Engineer: The target is a PadR family transcriptional regulator from Thermomonosporaceae, possibly just one domain of it: MRSVVRLLQPCLLLLLSERPGHGYALIEHLRSFGLLLQDDPGAVYRALRELERRGLVEARWEPNPAGPARKVYSITGPGLAALTDWARDLEALRKLLDSYMSRYQSLASAWFGHSSSRGLWAP

The starting design is a 66-residue minibinder: MSRRSRRRRAELAREALELLREFIERYGEKYPGEAAALYEIVKSAIEEGDEDWLEDAVEMARRALA

This is the structural model for those sequences.
């Protein structure tokens, strides 16, 4: 699906506002959102590096005696403020998208509601 | 970009690749997702990154192996 809005940084801040996480877990969670259409972990780490540079997240290394050590990210106070600003903007976008889909569904209902034959044609 | 800058980037890239190989050998079977993620970080740093990003990728690989 082609991106309408670049949501990687807002989604990372949202996930990190829920709990701290390391990069691989964040990548997997973003996949469940449907946001990593091309499986680009490099883009996720670029976004995390940028968020860290801007002070919106911070990181620490957790030792792991049985496996690789992990860099764990946490949201900061400035990160929560940025998340709040982005949420306001995303709410405005949501209202726009709702209006679009409502108008499309009305049109589609007219098209498909008039299909009276027993055969099914393309929608 | 200067000759010195090109040599430094090449040295960082070689080191990152050696660390990636070691990570995959040590953890690739048990931690394939993390190995795949490190592969993409290193690849991205070599293809698109500056010296700072390459240094970060090397440090990340070192710390993960430590």
């Amino acid at each position: 699906m082609r991106s309408v809005v670049r949501l990687l940084q807002p989604c990372l801040l949202l996930l990190l506002s829920e709990r701290p996480g390391h990069g691989y877990a964040l990548i997997e969670h973003l996949r469940s959102f449907g946001l990593l259409l091309q499986d680009d972990p490099g883009a996720v780490y670029r976004a995390l590096r940028e968020l860290e540079r801007r002070g919106l997240v911070e990181a620490r290394w957790e030792p792991n005696p049985a496996g690789p050590a992990r860099k764990v990210y946490s949201i900061t106070g400035p990160g929560l403020a940025a998340l709040t600003d982005w949420a306001r903007d995303l709410e405005a976008l949501r209202k726009l998208l709702d209006s679009y889909m409502s108008r499309y569904q009305s049109l589609a209902s007219a098209w498909f509601g008039h299909s009276s034959s027993r055969g099914l044609w393309a929608p | 970009m200067s000759r010195r800058s090109r040599r430094r980037r090449a040295e960082l890239a070689r080191e990152a690749l050696e660390l990636l190989r070691e990570f995959i050998e040590r953890y690739g079977e048990k931690y394939p997702g993390e190995a795949a993620a490190l592969y993409e970080i290193v690849k991205s740093a070599i293809e698109e990154g500056d010296e700072d990003w390459l240094e970060d990728a090397v440090e990340m690989a070192r710390r993960a192996l430590a």

How does it sit?

Analyst: Binder helix 2 lies along the target's helices, with E34 on Y24, E40 on P41, I41 on Y45, and S44 and E48 engaging R46. From helix 3, W53 and D56 meet the target's R49, while M60 and R63 rest on W61, a strand residue. The binder's F23, Y27 and Y31 gather at the target loop around P68, and its A64 makes a backbone hydrogen bond to that loop's A69. All structures and binding effects here are model predictions, so experiments might show something different.

Engineer: The first step is R63L, in binder helix 3, where arginine packs on the target's W61. Is it predicted to weaken binding?

Analyst: Yes, it is. Leucine still touches W61, but arginine may suit an aromatic face better because it can lay a flat, charged group over the ring.

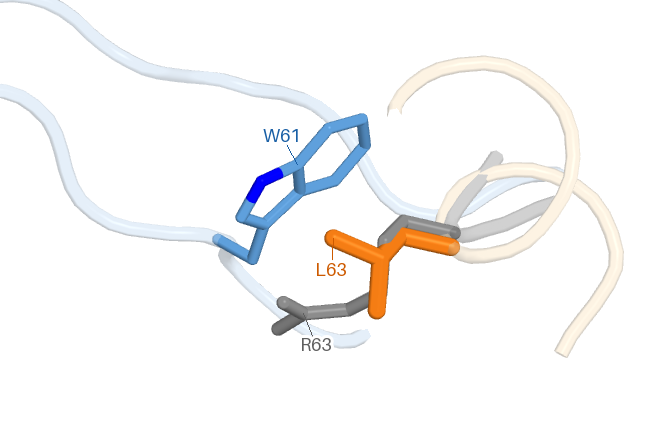
R63L beside target W61, with the old side chain gray, the new one orange and target residues blue. Throughout, dashed lines are the polar contacts of just the one model drawn; a bond that most other predictions lack is treated as absent in the text.

Engineer: The binder's I41, in helix 2, rests on the target's Y45. Is I41W expected to keep, gain or lose binding?

Analyst: It is likely to lose binding. Tryptophan reaches the target's R49 as well as Y45, but its bulk may fit poorly between the helices.

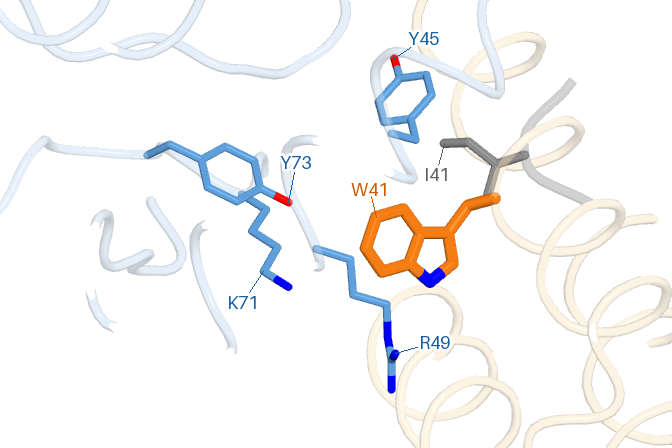
I41W with target Y45, R49, K71 and Y73.

Engineer: Suppose the starting design acquires I41F/W53G, replacing the isoleucine on target Y45 and the tryptophan on target R46 and R49. Which way would binding move?

Analyst: Probably nowhere, so neither substitution is kept. F41 stays on Y45, while G53 only grazes R49. New salt bridges, from binder D50 to target R49 and binder E34 to target R70, may offset the missing ring.

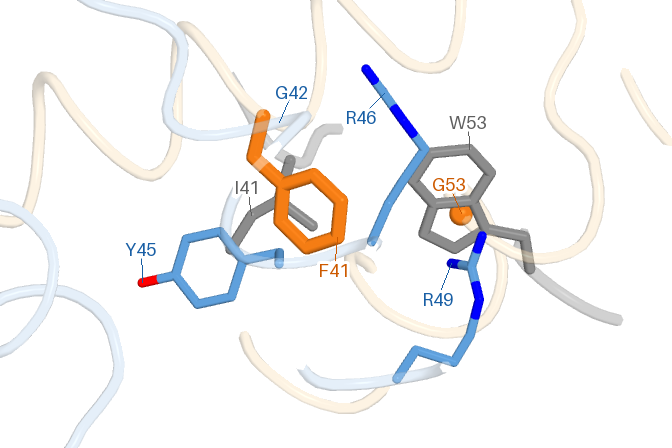
I41F/W53G with target G42, Y45, R46 and R49.

Engineer: The binder's loop residue Y31 lies against target G67 and P68, and its D56 forms a salt bridge with target R49. Does Y31F/D56I weaken predicted binding?

Analyst: Yes. F31 keeps the loop contacts and adds A66, while I56 touches R49 without pairing with its charge. The lost salt bridge is a plausible cause, though the missing tyrosine hydroxyl could also matter.

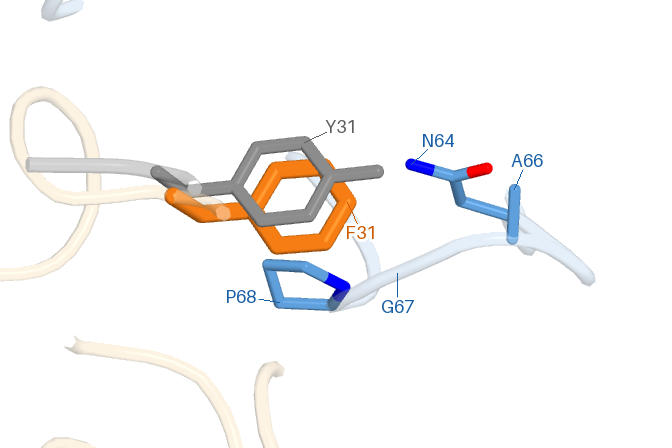
Y31F with target N64, A66, G67 and P68.

Engineer: In binder helix 2, G33 hardly reaches target Y24, and I41 sits on Y45. What is expected of G33A/I41V?

Analyst: It is likely to keep binding about as it is, and the pair is set aside. A33 now packs against Y24, and V41 still meets Y45. Either both small changes are tolerated or their effects cancel.

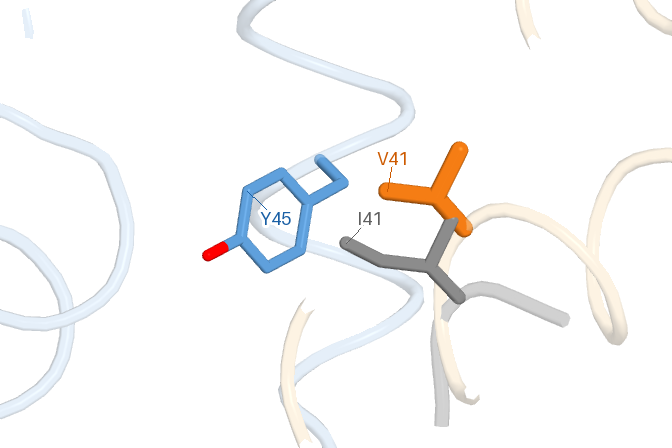
I41V beside target Y45.

Engineer: Binder Y27, in helix 1, covers target G67 and P68, and binder E48 pairs with target R46. With Y27W/E48D, where would binding go?

Analyst: It most likely stays flat, so the starting design is still the current lead. W27 extends to A66, and D48 keeps the salt bridge. Preserving an aromatic ring and a negative charge may be enough here.

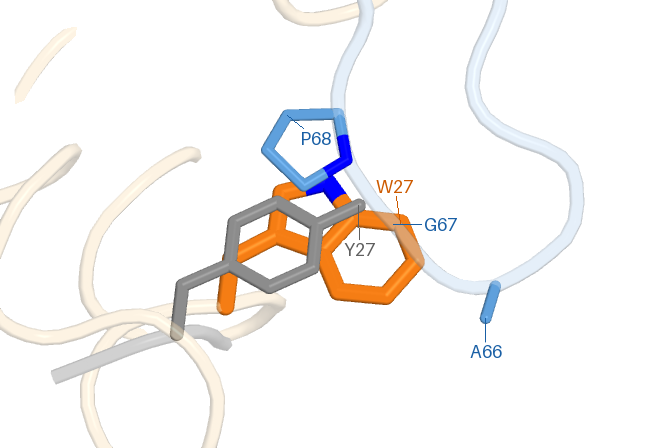
Y27W with target A66, G67 and P68.

Engineer: In binder helix 3, A57 has no steady target contact, and M60 packs on target Y45 and W61. Is A57V/M60E predicted to weaken binding?

Analyst: No, it is predicted to strengthen it, and this becomes the current lead. V57 reaches Y45. E60 retains the packing on both rings, hydrogen bonds to Y45 and forms a salt bridge with the target's K71. Nearby, binder I41 gains contact with target P41. Both substitutions look well matched to this patch, but the step cannot apportion the credit.

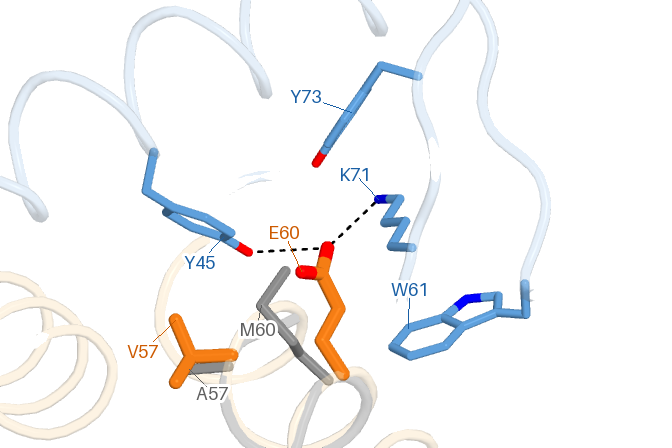
A57V/M60E with target Y45, W61, K71 and Y73.

Engineer: Then take E60M, which removes that glutamate from target Y45, W61 and K71 but retains V57. Should binding hold, rise or fall?

Analyst: It is likely to hold, and the current lead keeps E60. Methionine packs on Y45 and W61 without the polar bonds, and V57 slips off Y45. So the glutamate's charge seems dispensable. Valine may have contributed to the earlier gain, although its lost contact leaves the mechanism unclear.

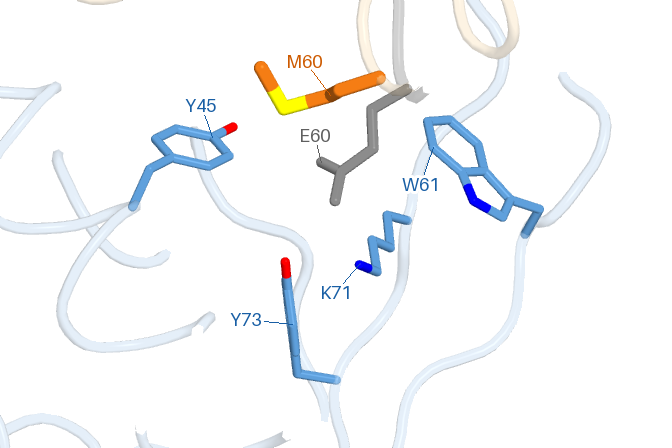
E60M with target Y45, W61, K71 and Y73.

Engineer: If the current lead takes E60M/R63Y, changing that same glutamate and the arginine on target W61, which way does binding move?

Analyst: Downward, most likely. M60 packs as in the previous step, and Y63 touches W61. Since E60M alone is roughly neutral, R63Y is the probable cause. A neutral ring apparently cannot stand in for arginine.

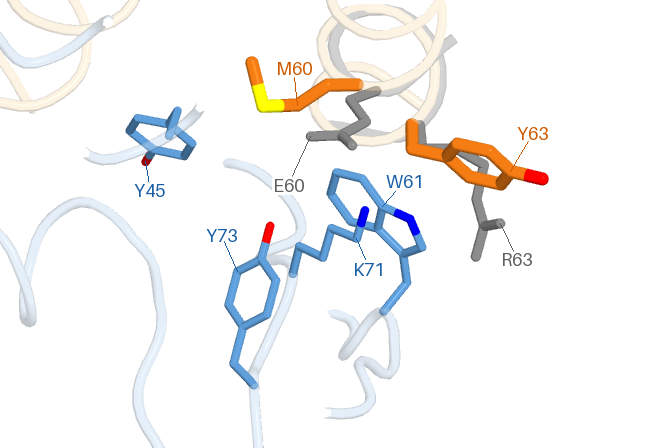
E60M/R63Y with target Y45, W61, K71 and Y73.

Engineer: Binder G33 only brushes the target's Y24. Does G33Q weaken binding in the predictions?

Analyst: Yes, it does. Glutamine packs on Y24, but the binder loses contacts from I41 to P41, E48 to R46 and W53 to Y45. Alanine was tolerated alongside I41V, so the longer side chain may be pushing helix 2 out of position.

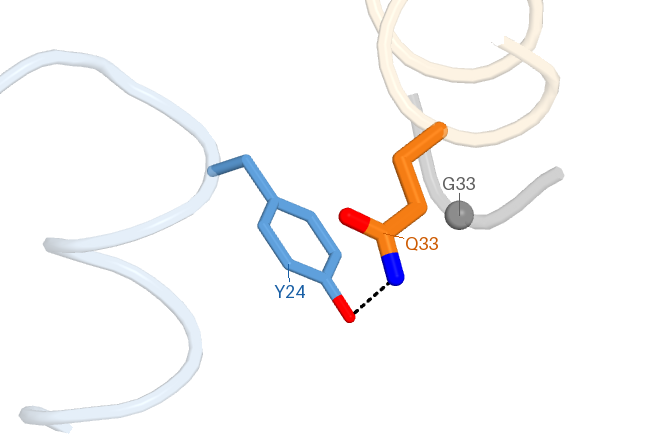
G33Q beside target Y24.

Engineer: In the current lead, I41 touches target P41 and Y45, and W53 spans target Y45, R46 and R49. What is the forecast for I41F/W53G on this background?

Analyst: It is likely to lose binding. F41 contacts the target's I27 and Y45, G53 makes little contact, and binder E60 loses its hold on Y45. The same pair was neutral in the starting design, so its cost seems to depend on the neighbors around Y45.

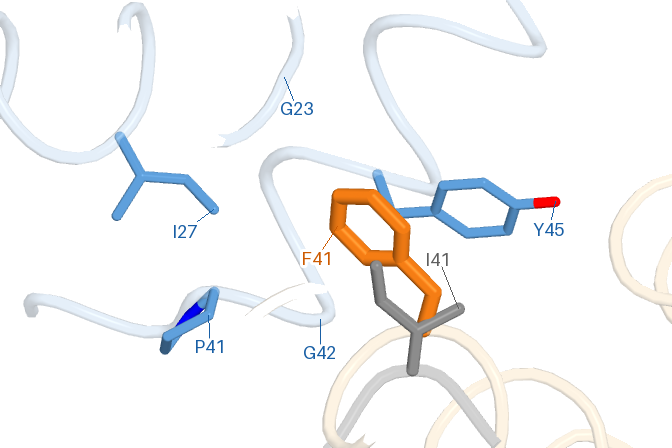
I41F with target G23, I27, P41, G42 and Y45.

Engineer: Imagine R63W, replacing the binder's arginine against target W61. Where would binding head?

Analyst: Most likely down. The tryptophans touch, but binder V57 leaves Y45, and E60 loses its hydrogen bond to Y45 and its packing on K71. The large ring may disturb the seating of helix 3.

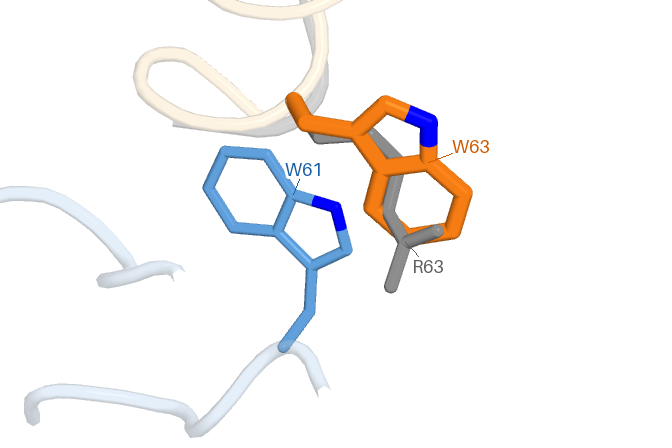
R63W beside target W61.

Engineer: Binder D52 scarcely touches target R49, whereas E60 engages Y45, W61 and K71. Is D52N/E60A predicted to weaken binding?

Analyst: Yes, by a large margin. N52 has no steady contact, A60 barely reaches W61, and V57 comes off Y45. Since methionine is tolerated at 60, the loss of side-chain length is a likely cause, though removing the charge at 52 may contribute.

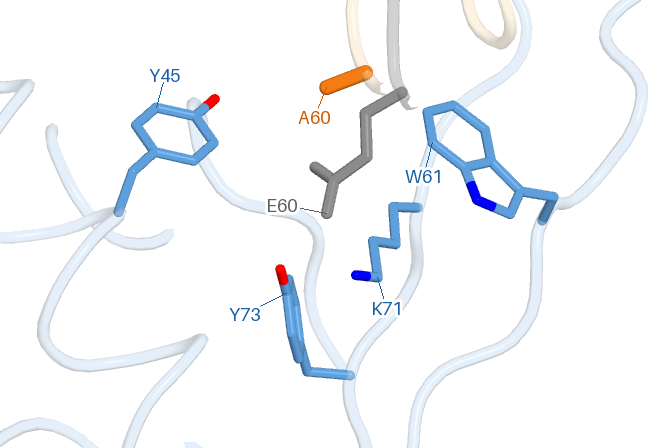
E60A with target Y45, W61, K71 and Y73.

Engineer: I41D/E60M changes the isoleucine on target P41 and Y45 along with the glutamate on Y45, W61 and K71. Is a gain, a loss or no change expected?

Analyst: A large loss is likely. D41 hardly touches Y45, and M60 packs on W61 and K71 but not Y45. The binder's E48 salt bridge and A64 backbone hydrogen bond also disappear. With E60M neutral alone, the inference is that a short, charged side chain is ill suited to the hydrophobic spot at 41.

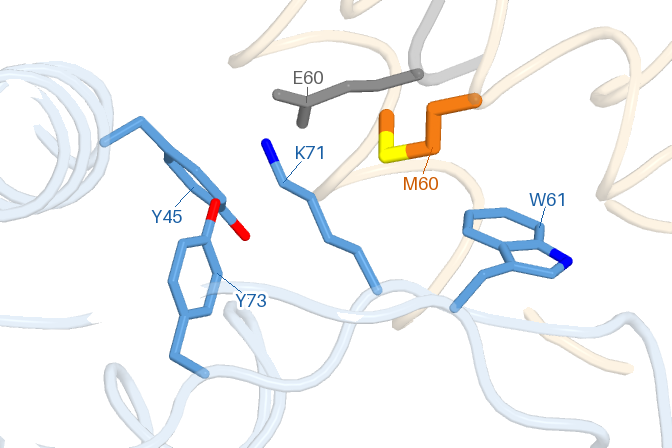
E60M with target Y45, W61, K71 and Y73.

Engineer: Binder K30, in helix 1, makes no steady contact, and E48 pairs with target R46. Given K30R/E48H, which direction would binding take?

Analyst: Probably downward. Neither new residue holds the target steadily, and binder V57 and E60 loosen from Y45. Aspartate at 48 kept the salt bridge in a neutral variant, so the lost negative charge is the likelier cause, though K30R is not tested alone.

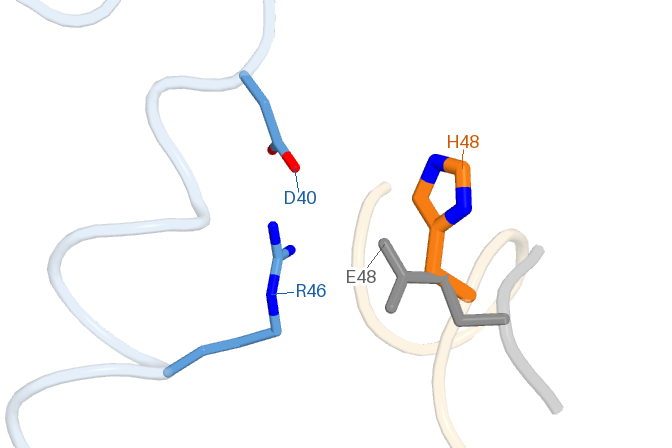
E48H with target D40 and R46.

Engineer: Would R63S, at the binder arginine resting on target W61, be predicted to weaken binding?

Analyst: Yes, greatly. Serine barely reaches W61. Leucine, tyrosine and tryptophan at least keep that contact and their variants lose less, suggesting that covering the ring matters and that arginine does it best.

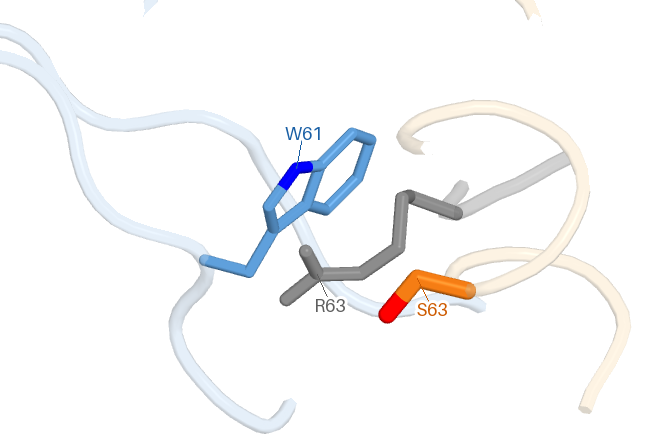
R63S beside target W61.

Engineer: Binder Y27 lies on target G67 and P68, and V57 on target Y45. Is Y27Q/V57S expected to keep, gain or lose binding?

Analyst: It is likely to lose binding. Q27 only skims P68, S57 has no steady contact, and E60's hydrogen bond to Y45 goes. Both substitutions trade packing surface for smaller polar groups, so either could be responsible.

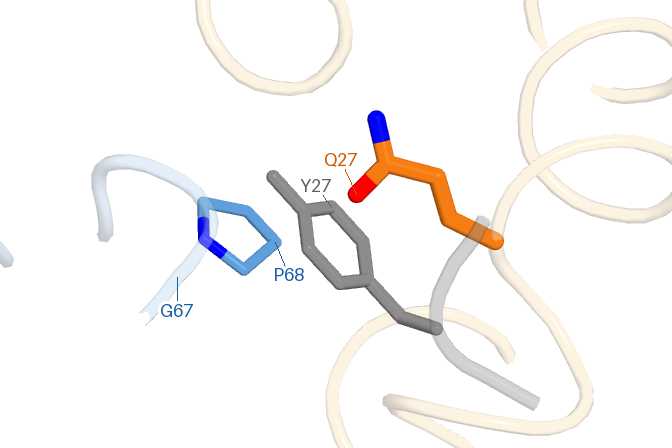
Y27Q with target G67 and P68.

Engineer: Suppose the current lead acquires W53M, where the helix 3 tryptophan packs on target Y45, R46 and R49. Which way would binding move?

Analyst: Sharply upward, most likely, and this becomes the current lead. Methionine touches the same residues, and binder V57 gains a backbone hydrogen bond to Y45. A flexible chain may fit among these side chains better than a rigid ring, while supplying the packing that glycine lacks. The contacts alone do not explain a gain this large.

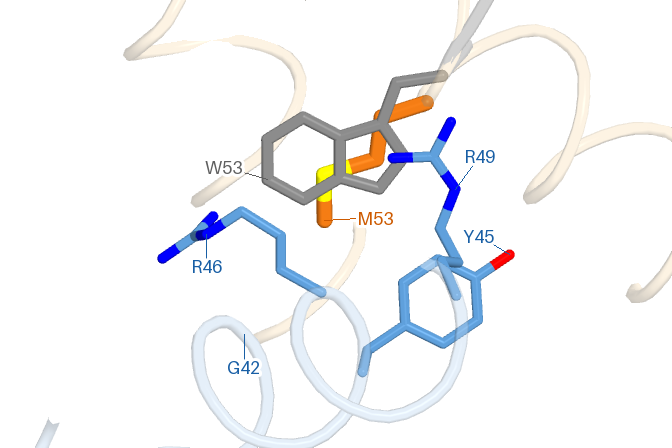
W53M with target G42, Y45, R46 and R49.

Engineer: Which design is best overall?

Analyst: The W53M/A57V/M60E variant, which is predicted to bind far better than the start, with a confidently modelled interface: MSRRSRRRRAELAREALELLREFIERYGEKYPGEAAALYEIVKSAIEEGDEDMLEDVVEEARRALA

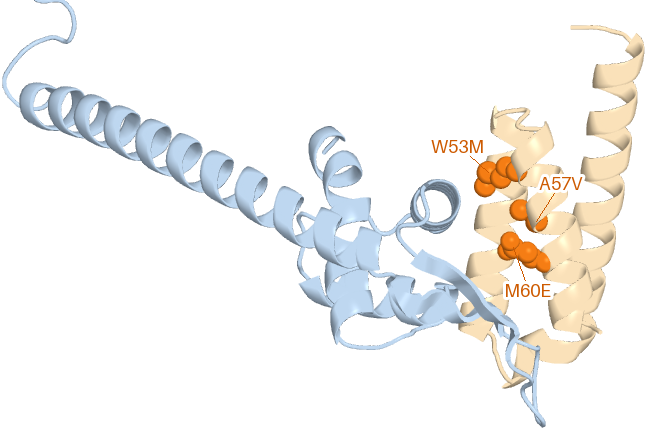
The final complex, with the target pale blue, the binder pale orange and the side chains that differ from the start as orange spheres.

Engineer: What does this target want from a binder?

Analyst: The predictions favor hydrophobic side chains of moderate size around the target's Y45: isoleucine at binder position 41, methionine at 53 and valine at 57. Position 60 appears to need enough length to reach Y45 and W61, which glutamate and methionine both offer, and arginine at 63 is the preferred partner for W61. With more doubt, since those substitutions came in pairs, they favor acidic residues at 48 and 56 facing the target's R46 and R49, and aromatic rings at 27 and 31 against its P68 loop.

They argue against tryptophan or aspartate at 41, glutamine at 33, short side chains at 60 and every replacement tried at 63. Added bulk deserves particular caution, because a larger residue can gain a contact of its own while its neighbors lose theirs.